Designing a minibinder against gluconokinase

The surface this binder covered on gluconokinase, a gluconate-phosphorylating enzyme from Pseudomonadota, had two main parts. One was a largely helical stretch mixing charged and nonpolar side chains. The other centred on a loop carrying phenylalanine, methionine and proline. The binder was a pair of helices, 63 residues in all.

Target sequence: MGVSGCGKSEIGARLAERLGCRHIEGDAYHSRHNIQKMAAGIPLDDADREDWLERLSEELALARKGGAGLVLSCSALKRKYRDLLRQGDPDVVFVHLSGPRSLIEERMRVRPNHFMPVSLLDSQFRDLQPLDASETGVVMDVGLPPDELVKKVLECIDKT

Starting binder: SEPERRFEEERRRFAARIQELEREMEELRRRYGGDPELMERFERDFERRLRRAFREFAAHYFN

Structure prediction before any mutation:
């Protein structure tokens, strides 16, 4: 989990490789309706997000039932979004890739063809509800090298 | 601002591609709407192309 530019896709892919399981991108699971709304410049509403998160929750449930691991890359910025995902697998571990806004902006700025409006990044930081003490998860510093970050995540998962 | 202008340009390109796919699909429904099997194949192809267009747009924005 985390804001745009925090490394969800890269770290998710590396984790899935190390765990020997699937990696899925949450954004690949939007409905036709959600895709068409975003194309029209219309914000998704709560019902649109719940339908999308329910689809992702079903993927988690299928992986749990099959006894296979799954790594899901999803922003999951609000507690209620994380609660919906937990309906699929109550043992899901959230990995919050966390860092200061300035570091994340610099990383996005140096990436070719990456266009994140400041207002949209501000909105994501405003929406971000950090992992609560009652939630199963870990907070990881995006400033760490990717290999060290993945190693630390694997160590935390082994202890749970 | 420059990032906001580039984002809106990419969103308009994405919207134009979606409208083109919708027009093509509407034409196929008009020509072949009496064939359920053929229409199901066209609907799957439309879905695949729609998701591809979204992934290309999202690469500029959410990656």
């Amino acid at each position: 989990m985390g804001v745009s530019g925090c490394g969800k896709s890269e770290i998710g892919a590396r984790l899935a490789e190390r765990l020997g399981c699937r990696h899925i991108e949450g954004d690949a699971y939007h409905s036709r309706h959600n895709i068409q709304k975003m194309a029209a410049g219309i914000p998704l509403d709560d019902a649109d997000r719940e339908d999308w998160l329910e689809r992702l929750s079903e993927e988690l449930a299928l992986a749990r039932k099959g006894g296979a691991g799954l790594v899901l890359s999803c922003s999951a910025l609000k507690r209620k979004y994380r609660d919906l995902l937990r309906q699929g697998d109550p043992d899901v571990v959230f990995v919050h890739l966390s860092g200061p806004r300035s570091l994340i902006e610099e990383r996005m700025r140096v990436r070719p063809n990456h266009f994140m409006p400041v207002s949209l990044l501000d909105s994501q930081f405003r929406d971000l509800q950090p992992l609560d003490a009652s939630e199963t998860g870990v907070v990881m510093d995006v400033g760490l090298p990717p290999d060290e970050l993945v190693k630390k995540v694997l160590e935390c998962i082994d202890k749970t | 601002s420059e990032p906001e202008r580039r984002f809106e340009e990419e969103r308009r390109r994405f919207a134009a591609r979606i409208q083109e796919l919708e027009r093509e699909m509407e034409e196929l429904r008009r020509r072949y709407g009496g064939d359920p099997e053929l229409m199901e194949r066209f609907e799957r192809d439309f879905e695949r192309r729609l998701r591809r267009a979204f992934r290309e747009f999202a690469a500029h924005y959410f990656n």

Every structure and binding outcome here came from computation, and none was measured in the lab. Each variant was made from, and compared with, the current lead, initially the starting binder. Substitutions were always in the binder, and three-letter residue names refer to the target unless marked otherwise.

The first variant changed alanine 15 to leucine, glutamate 22 to valine, arginine 51 to alanine and phenylalanine 54 to leucine. The alanine had touched Ala39, while the glutamate hydrogen-bonded to Gln36 and the arginine to the backbone of Ala28 and His30. The phenylalanine had rested against Asp27, His30, Ile35 and Met38. The result was expected to be a far weaker binder. It could not be placed reliably on the target, so no particular contact could be blamed.

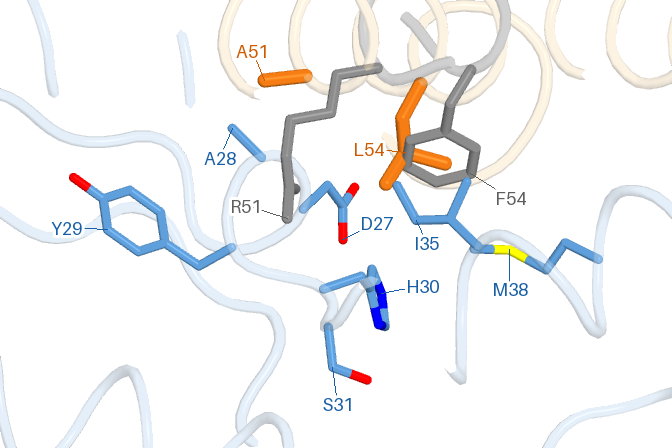
Phenylalanine 54 to leucine and arginine 51 to alanine, with old side chains gray, new ones orange, and target residues including Ala28, His30 and Ile35 blue. These views use one predicted model apiece and draw its polar contacts as dashes; the discussion ignores those that don't recur across predictions.

Next came glutamate 10 to aspartate, phenylalanine 14 to tyrosine and, again, phenylalanine 54 to leucine. Position 10 had touched Phe115, and position 14 had lain against Ile35 and Ala39. The prediction was a weaker binder, again with an uncertain placement. Losing the ring at 54 was a shared suspect, though never tested alone.

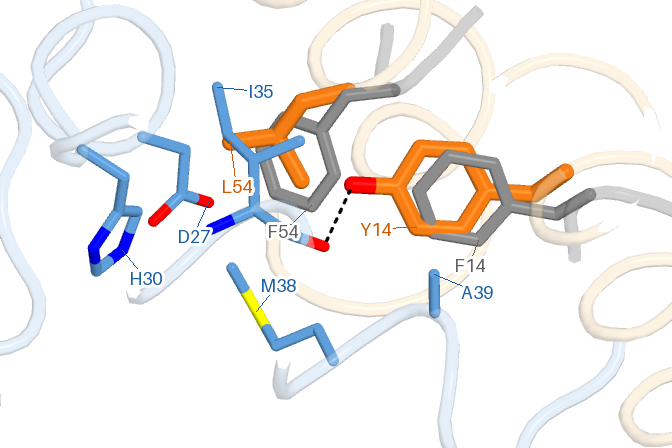
Phenylalanine 54 to leucine and phenylalanine 14 to tyrosine, near target Ile35, Met38 and Ala39.

Those same two rings were changed differently, phenylalanine 14 to leucine and phenylalanine 54 to tyrosine, along with arginine 55 to methionine, where there had been no steady contact. This variant was expected to be a stronger binder and became the current lead. The leucine kept Ala39, the tyrosine kept the old ring's neighbours, and the methionine settled against Glu25, Asp27 and Ala28. That added packing plausibly helped.

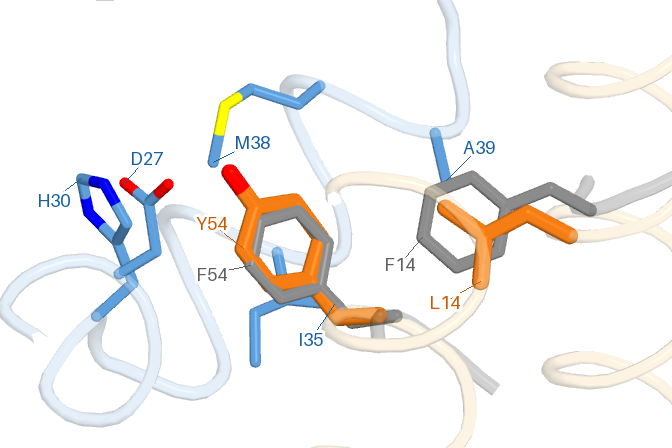
Phenylalanine 54 to tyrosine and phenylalanine 14 to leucine, near target Asp27, Ile35 and Ala39.

Phenylalanine 7 to tyrosine was paired with tyrosine 61 to valine. The former ring had touched Pro117 and Leu120, and the latter Phe115 and Met116, with its backbone bonded to Ser4. Predicted binding strengthened, and both substitutions were carried forward. The new tyrosine preserved the contacts at 7, while the valine leaned on Phe115. These contacts did not readily explain the gain.

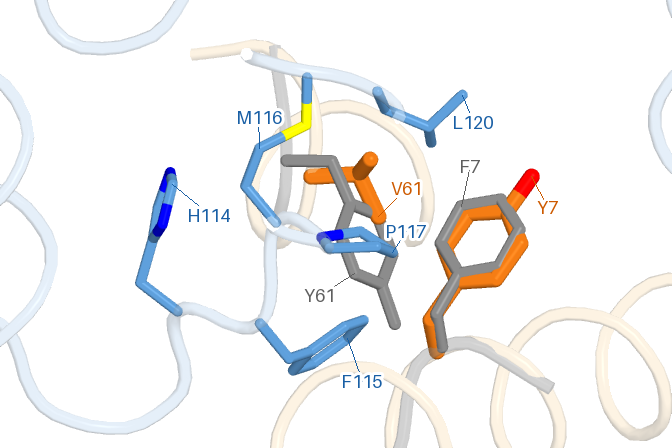
Tyrosine 61 to valine and phenylalanine 7 to tyrosine, beside target Phe115, Pro117 and Leu120.

Another variant combined arginine 11 to glutamine, glutamate 22 to tyrosine and alanine 58 to isoleucine. The arginine had stretched along Ala39, Ala40 and Gly41, hydrogen-bonding to the Ala39 backbone. The glutamate had engaged Arg32 and Gln36, and the alanine had touched Asp27. A much weaker binder was expected. The glutamine bonded to the Met38 backbone instead, the tyrosine kept Gln36 but offered Arg32 no salt bridge, and the isoleucine stayed on Asp27. Lost reach and charge pairing may both have mattered.

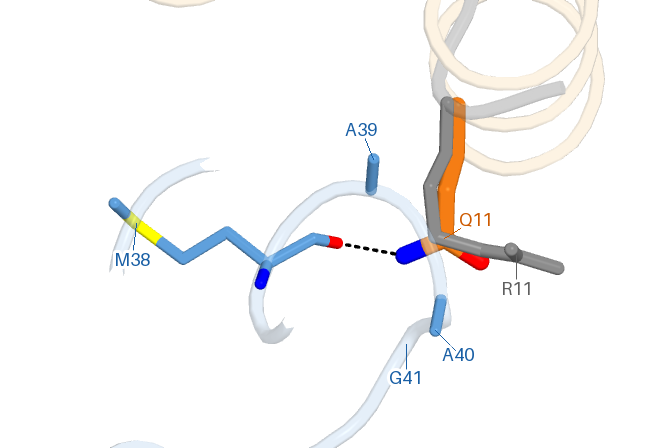
Arginine 11 to glutamine, beside target Met38 through Gly41.

Glutamate 43 to asparagine, glutamate 47 to aspartate, alanine 59 to lysine and asparagine 63 to glutamine came together. Position 43 had lacked a steady partner, 47 had grazed Arg32, and 59 had brushed Arg111 and His114. Position 63 had hydrogen-bonded to Ser9 and, through its backbone, to Arg111 and His114. Expected to be a stronger binder, this became the current lead. The aspartate formed a salt bridge with Arg32, and the longer glutamine bonded to Asp27. Either could have contributed, since contacts at 43 and 59 were slight.

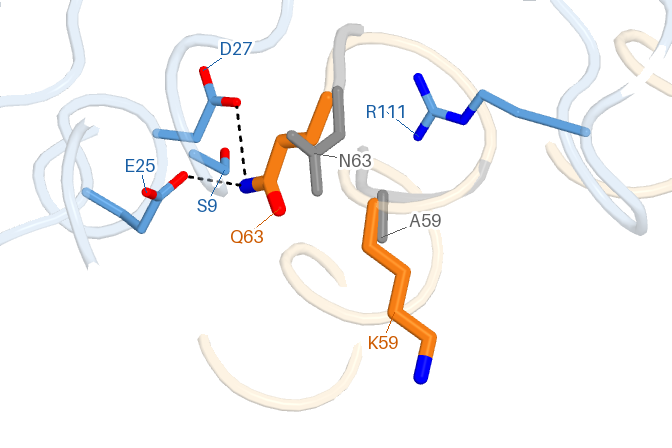
Asparagine 63 to glutamine and alanine 59 to lysine, with target Ser9, Glu25, Asp27 and Arg111.

Histidine 60 to methionine was tried with valine 61 to arginine. The histidine had nestled against Asn113 and Phe115 and hydrogen-bonded to the Asn113 backbone, while the valine now only skimmed that loop. The pair was expected to make a weaker binder. The arginine reached Leu120, but the methionine retained only a backbone bond to Phe115. Its side chain could not replace histidine's hydrogen bond, a likely cost.

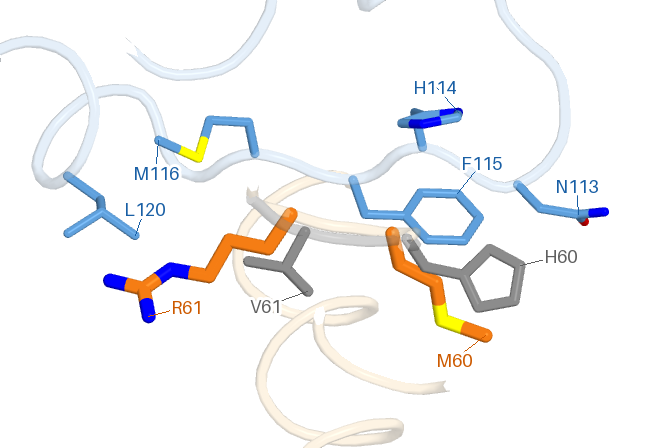
Histidine 60 to methionine and valine 61 to arginine, near target Asn113, Phe115 and Leu120.

The following variant changed tyrosine 7 to phenylalanine, asparagine 43 to serine and tyrosine 54 to aspartate. These residues had respectively touched Pro117 and Leu120, grazed Arg32, and covered Asp27, His30, Ile35 and Met38. Predicted binding fell sharply. The aspartate paired with Arg32, the phenylalanine shifted toward Ala39 and Gly41, and the binder's Arg11 lost its bond to Ala39. The binder seemed to have slipped, perhaps because a small charged group could not stand in for the ring at 54.

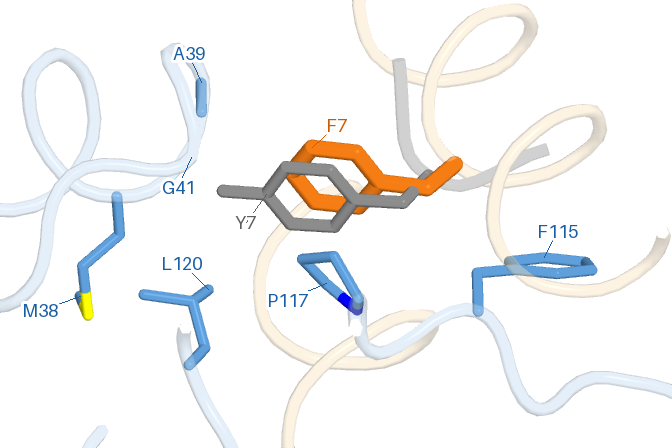
Tyrosine 7 to phenylalanine, with target Ala39, Gly41, Pro117 and Leu120.

Tyrosine 7 to histidine and methionine 55 to lysine altered one residue lying on Pro117 and Leu120 and another on Glu25, Asp27 and Ala28. This was expected to be a far weaker binder. The histidine kept only Pro117, and the lysine found no lasting partner despite the nearby acids. Packing apparently served that patch better than a positive charge.

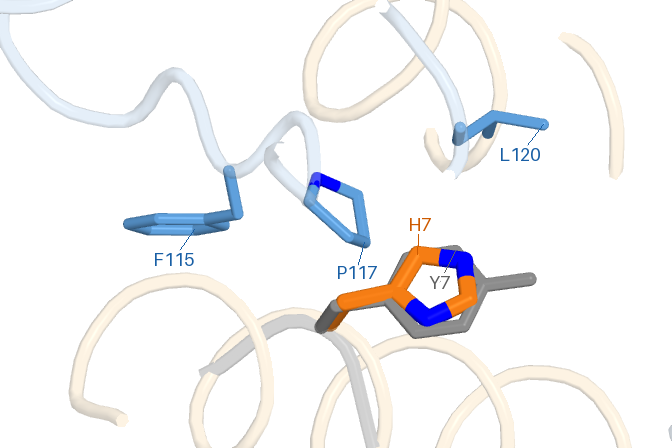
Tyrosine 7 to histidine, beside target Phe115, Pro117 and Leu120.

Methionine 55 to lysine was then combined with arginine 11 to asparagine, replacing the side chain that spanned Ala39 through Gly41. Here too, a much weaker binder was predicted. The lysine again sat idle, and the asparagine made only a hydrogen bond to the Met38 backbone. Like glutamine, it was probably too short to do arginine's job.

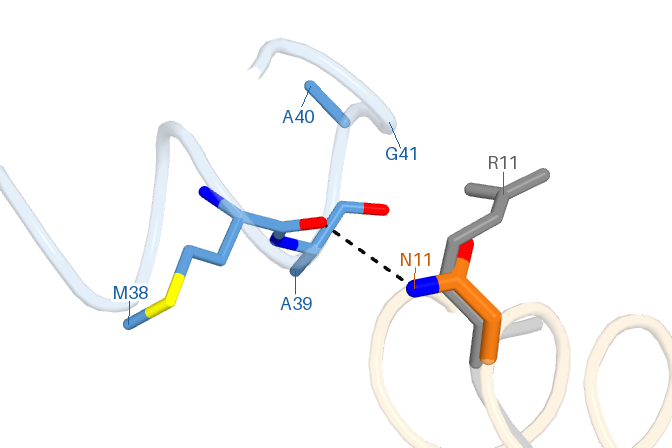
Arginine 11 to asparagine, beside target Met38 through Gly41.

Near the binder's tail, lysine 59 to leucine accompanied phenylalanine 62 to histidine. The lysine had brushed Arg111 and His114, and the phenylalanine's backbone had bonded to Ser4. The variant was expected to be a weaker binder. Both new residues kept those contacts, leaving the decline unexplained.

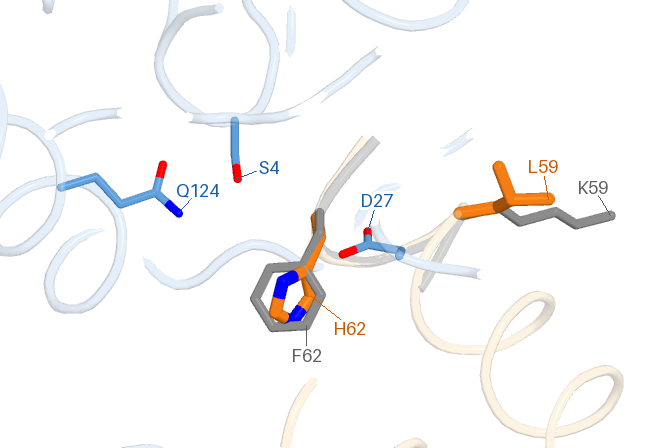
Phenylalanine 62 to histidine and lysine 59 to leucine, with target Ser4, Asp27 and Gln124.

Arginine 6 to tyrosine, tyrosine 7 to valine and valine 61 to asparagine all faced the target's loop region. Position 6 had rested on Phe115, 7 on Pro117 and Leu120, and 61 had made only glancing contacts. Binding was predicted to be far weaker. The new residues at 6 and 7 both touched Phe115, but 7 no longer reached Leu120, and the binder's His60 let go of Asn113. Together, the substitutions may have unsettled the fit along the loop.

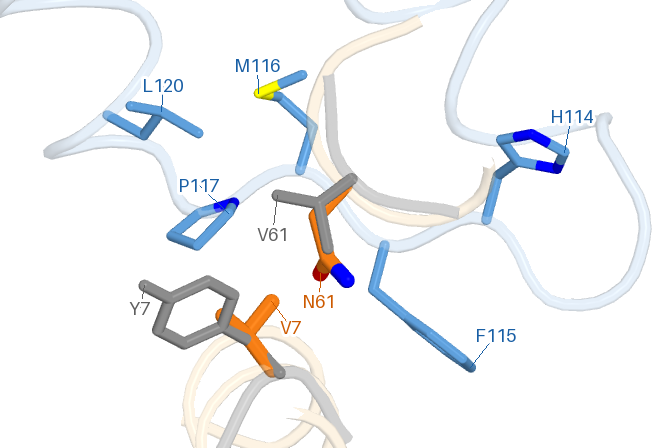
Tyrosine 7 to valine and valine 61 to asparagine, near target Phe115, Pro117 and Leu120.

Arginine 6 to tyrosine reappeared with leucine 14 to alanine and phenylalanine 46 to methionine, at positions touching Phe115, Ala39 and Arg32 respectively. The expected result was a much weaker binder. The tyrosine stayed on Phe115, but the alanine lost contact, the methionine only grazed Arg32, and the binder's Leu50 came away from Ile35. Thinner packing on the helical stretch was a plausible cause.

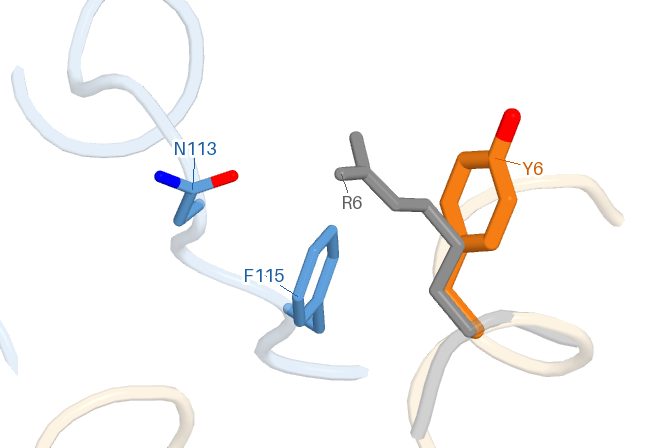
Arginine 6 to tyrosine, beside target Asn113 and Phe115.

Then came arginine 6 to methionine, leucine 50 to phenylalanine and phenylalanine 62 to glutamine. The arginine had touched Phe115, the leucine Arg32 and Ile35, and the phenylalanine's backbone Ser4. Predicted binding was about the same, so the current lead stayed. Positions 6 and 62 kept their partners, and the new ring at 50 added Gln36. Losses elsewhere, including contact between the binder's Phe46 and target Arg32, may have offset that gain.

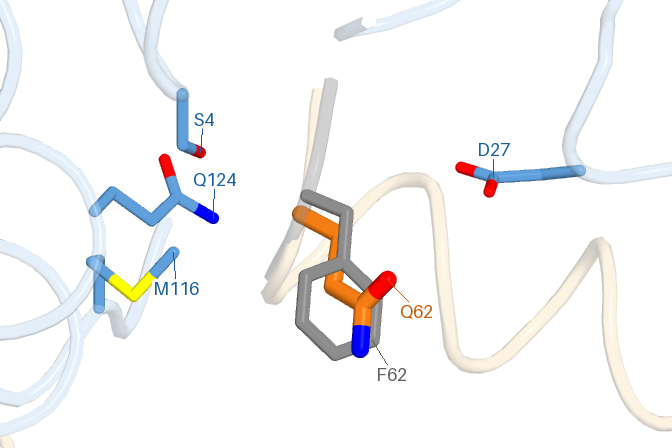
Phenylalanine 62 to glutamine, with target Ser4, Asp27, Met116 and Gln124.

Glutamate 10 to glycine, isoleucine 18 to alanine and arginine 51 to leucine followed. The glutamate had touched Phe115, the isoleucine had skimmed Ile35, Gln36 and Ala39, and the arginine had rested on Ala28. This variant was expected to be a stronger binder and took over as the current lead. Positions 10 and 18 made no steady contact, but the leucine met both Ala28 and Ile35, and the binder's Tyr54 gained a hydrogen bond to Asp27. Leucine probably suited its nonpolar neighbours, though its effect was not isolated.

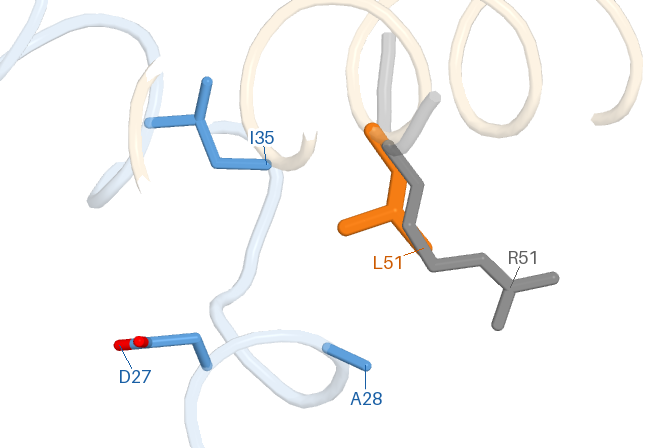
Arginine 51 to leucine, near target Asp27, Ala28 and Ile35.

A further variant carried proline 3 to alanine, arginine 6 to lysine, arginine 44 to alanine and tyrosine 54 to phenylalanine. Position 3 had brushed Phe115 and Met116, 6 had touched Phe115, 44 had no steady partner, and 54 had bonded to Asp27. It was expected to be a comparable binder and was not kept. The lysine stayed on Phe115, and the phenylalanine preserved the ring's packing without the hydrogen bond, suggesting that the ring mattered more than its hydroxyl.

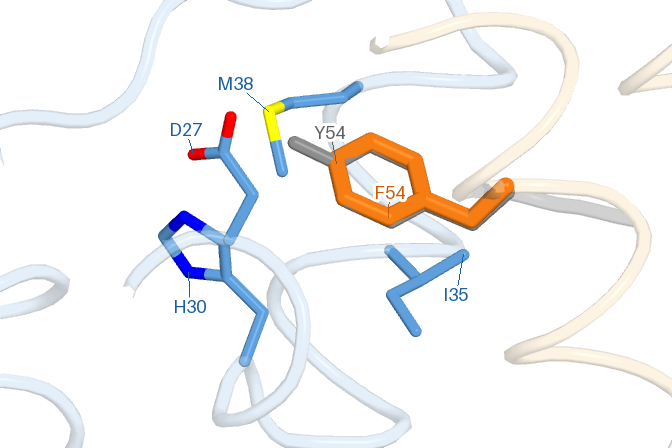
Tyrosine 54 to phenylalanine, among target Asp27, His30, Ile35 and Met38.

Glutamate 4 to aspartate and methionine 25 to leucine changed a residue resting on Pro117 and one without a steady contact. Expected binding was essentially unchanged, and the current lead remained. The aspartate brushed Pro117 and Val118, and the leucine grazed Arg32, as might be expected of tolerant positions at the rim.

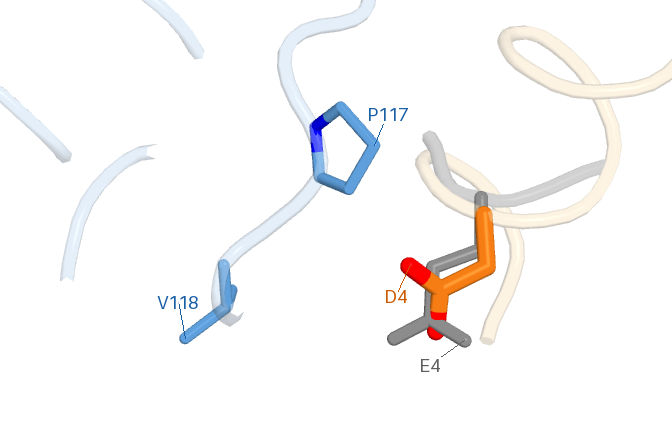
Glutamate 4 to aspartate, beside target Pro117 and Val118.

The best design overall was the variant that introduced the binder's Gly10, Ala18 and Leu51 on top of its inherited Tyr7, Leu14, Asn43, Asp47, Tyr54, Met55, Lys59, Val61 and Gln63. It was expected to be a far stronger binder than the start, and its interface was modelled with confidence.

Final binder: SEPERRYEEGRRRLAARAQELEREMEELRRRYGGDPELMERFNRDFDRRLLRAYMEFAKHVFQ

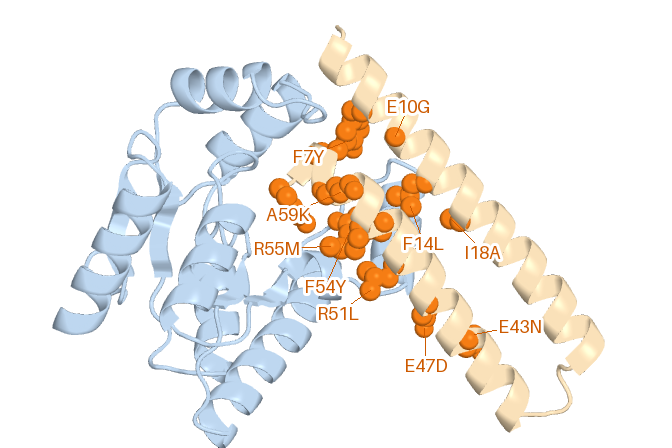
The final complex, with the target pale blue, the binder pale orange and side chains that differ from the start as orange spheres.

On the target's helical stretch, the predictions favored an aromatic ring at binder position 54, against Asp27, His30, Ile35 and Met38, flanked by nonpolar side chains at 50, 51 and 55. They favored arginine at 11 to reach the Ala39 backbone, with leucine at 14 beside it, and phenylalanine at 46 and aspartate at 47 to meet Arg32. Around the loop, they favored tyrosine at 7 across Pro117 and Leu120, histidine at 60 against Asn113 and Phe115, and valine at 61.

The substitutions to avoid, by these predictions, were leucine or aspartate at 54, lysine at 55, shorter amides at 11, smaller side chains at 7 and methionine at 60. Because substitutions always came in groups, the patterns that recurred, at binder positions 7, 11, 54 and 55, were the best supported.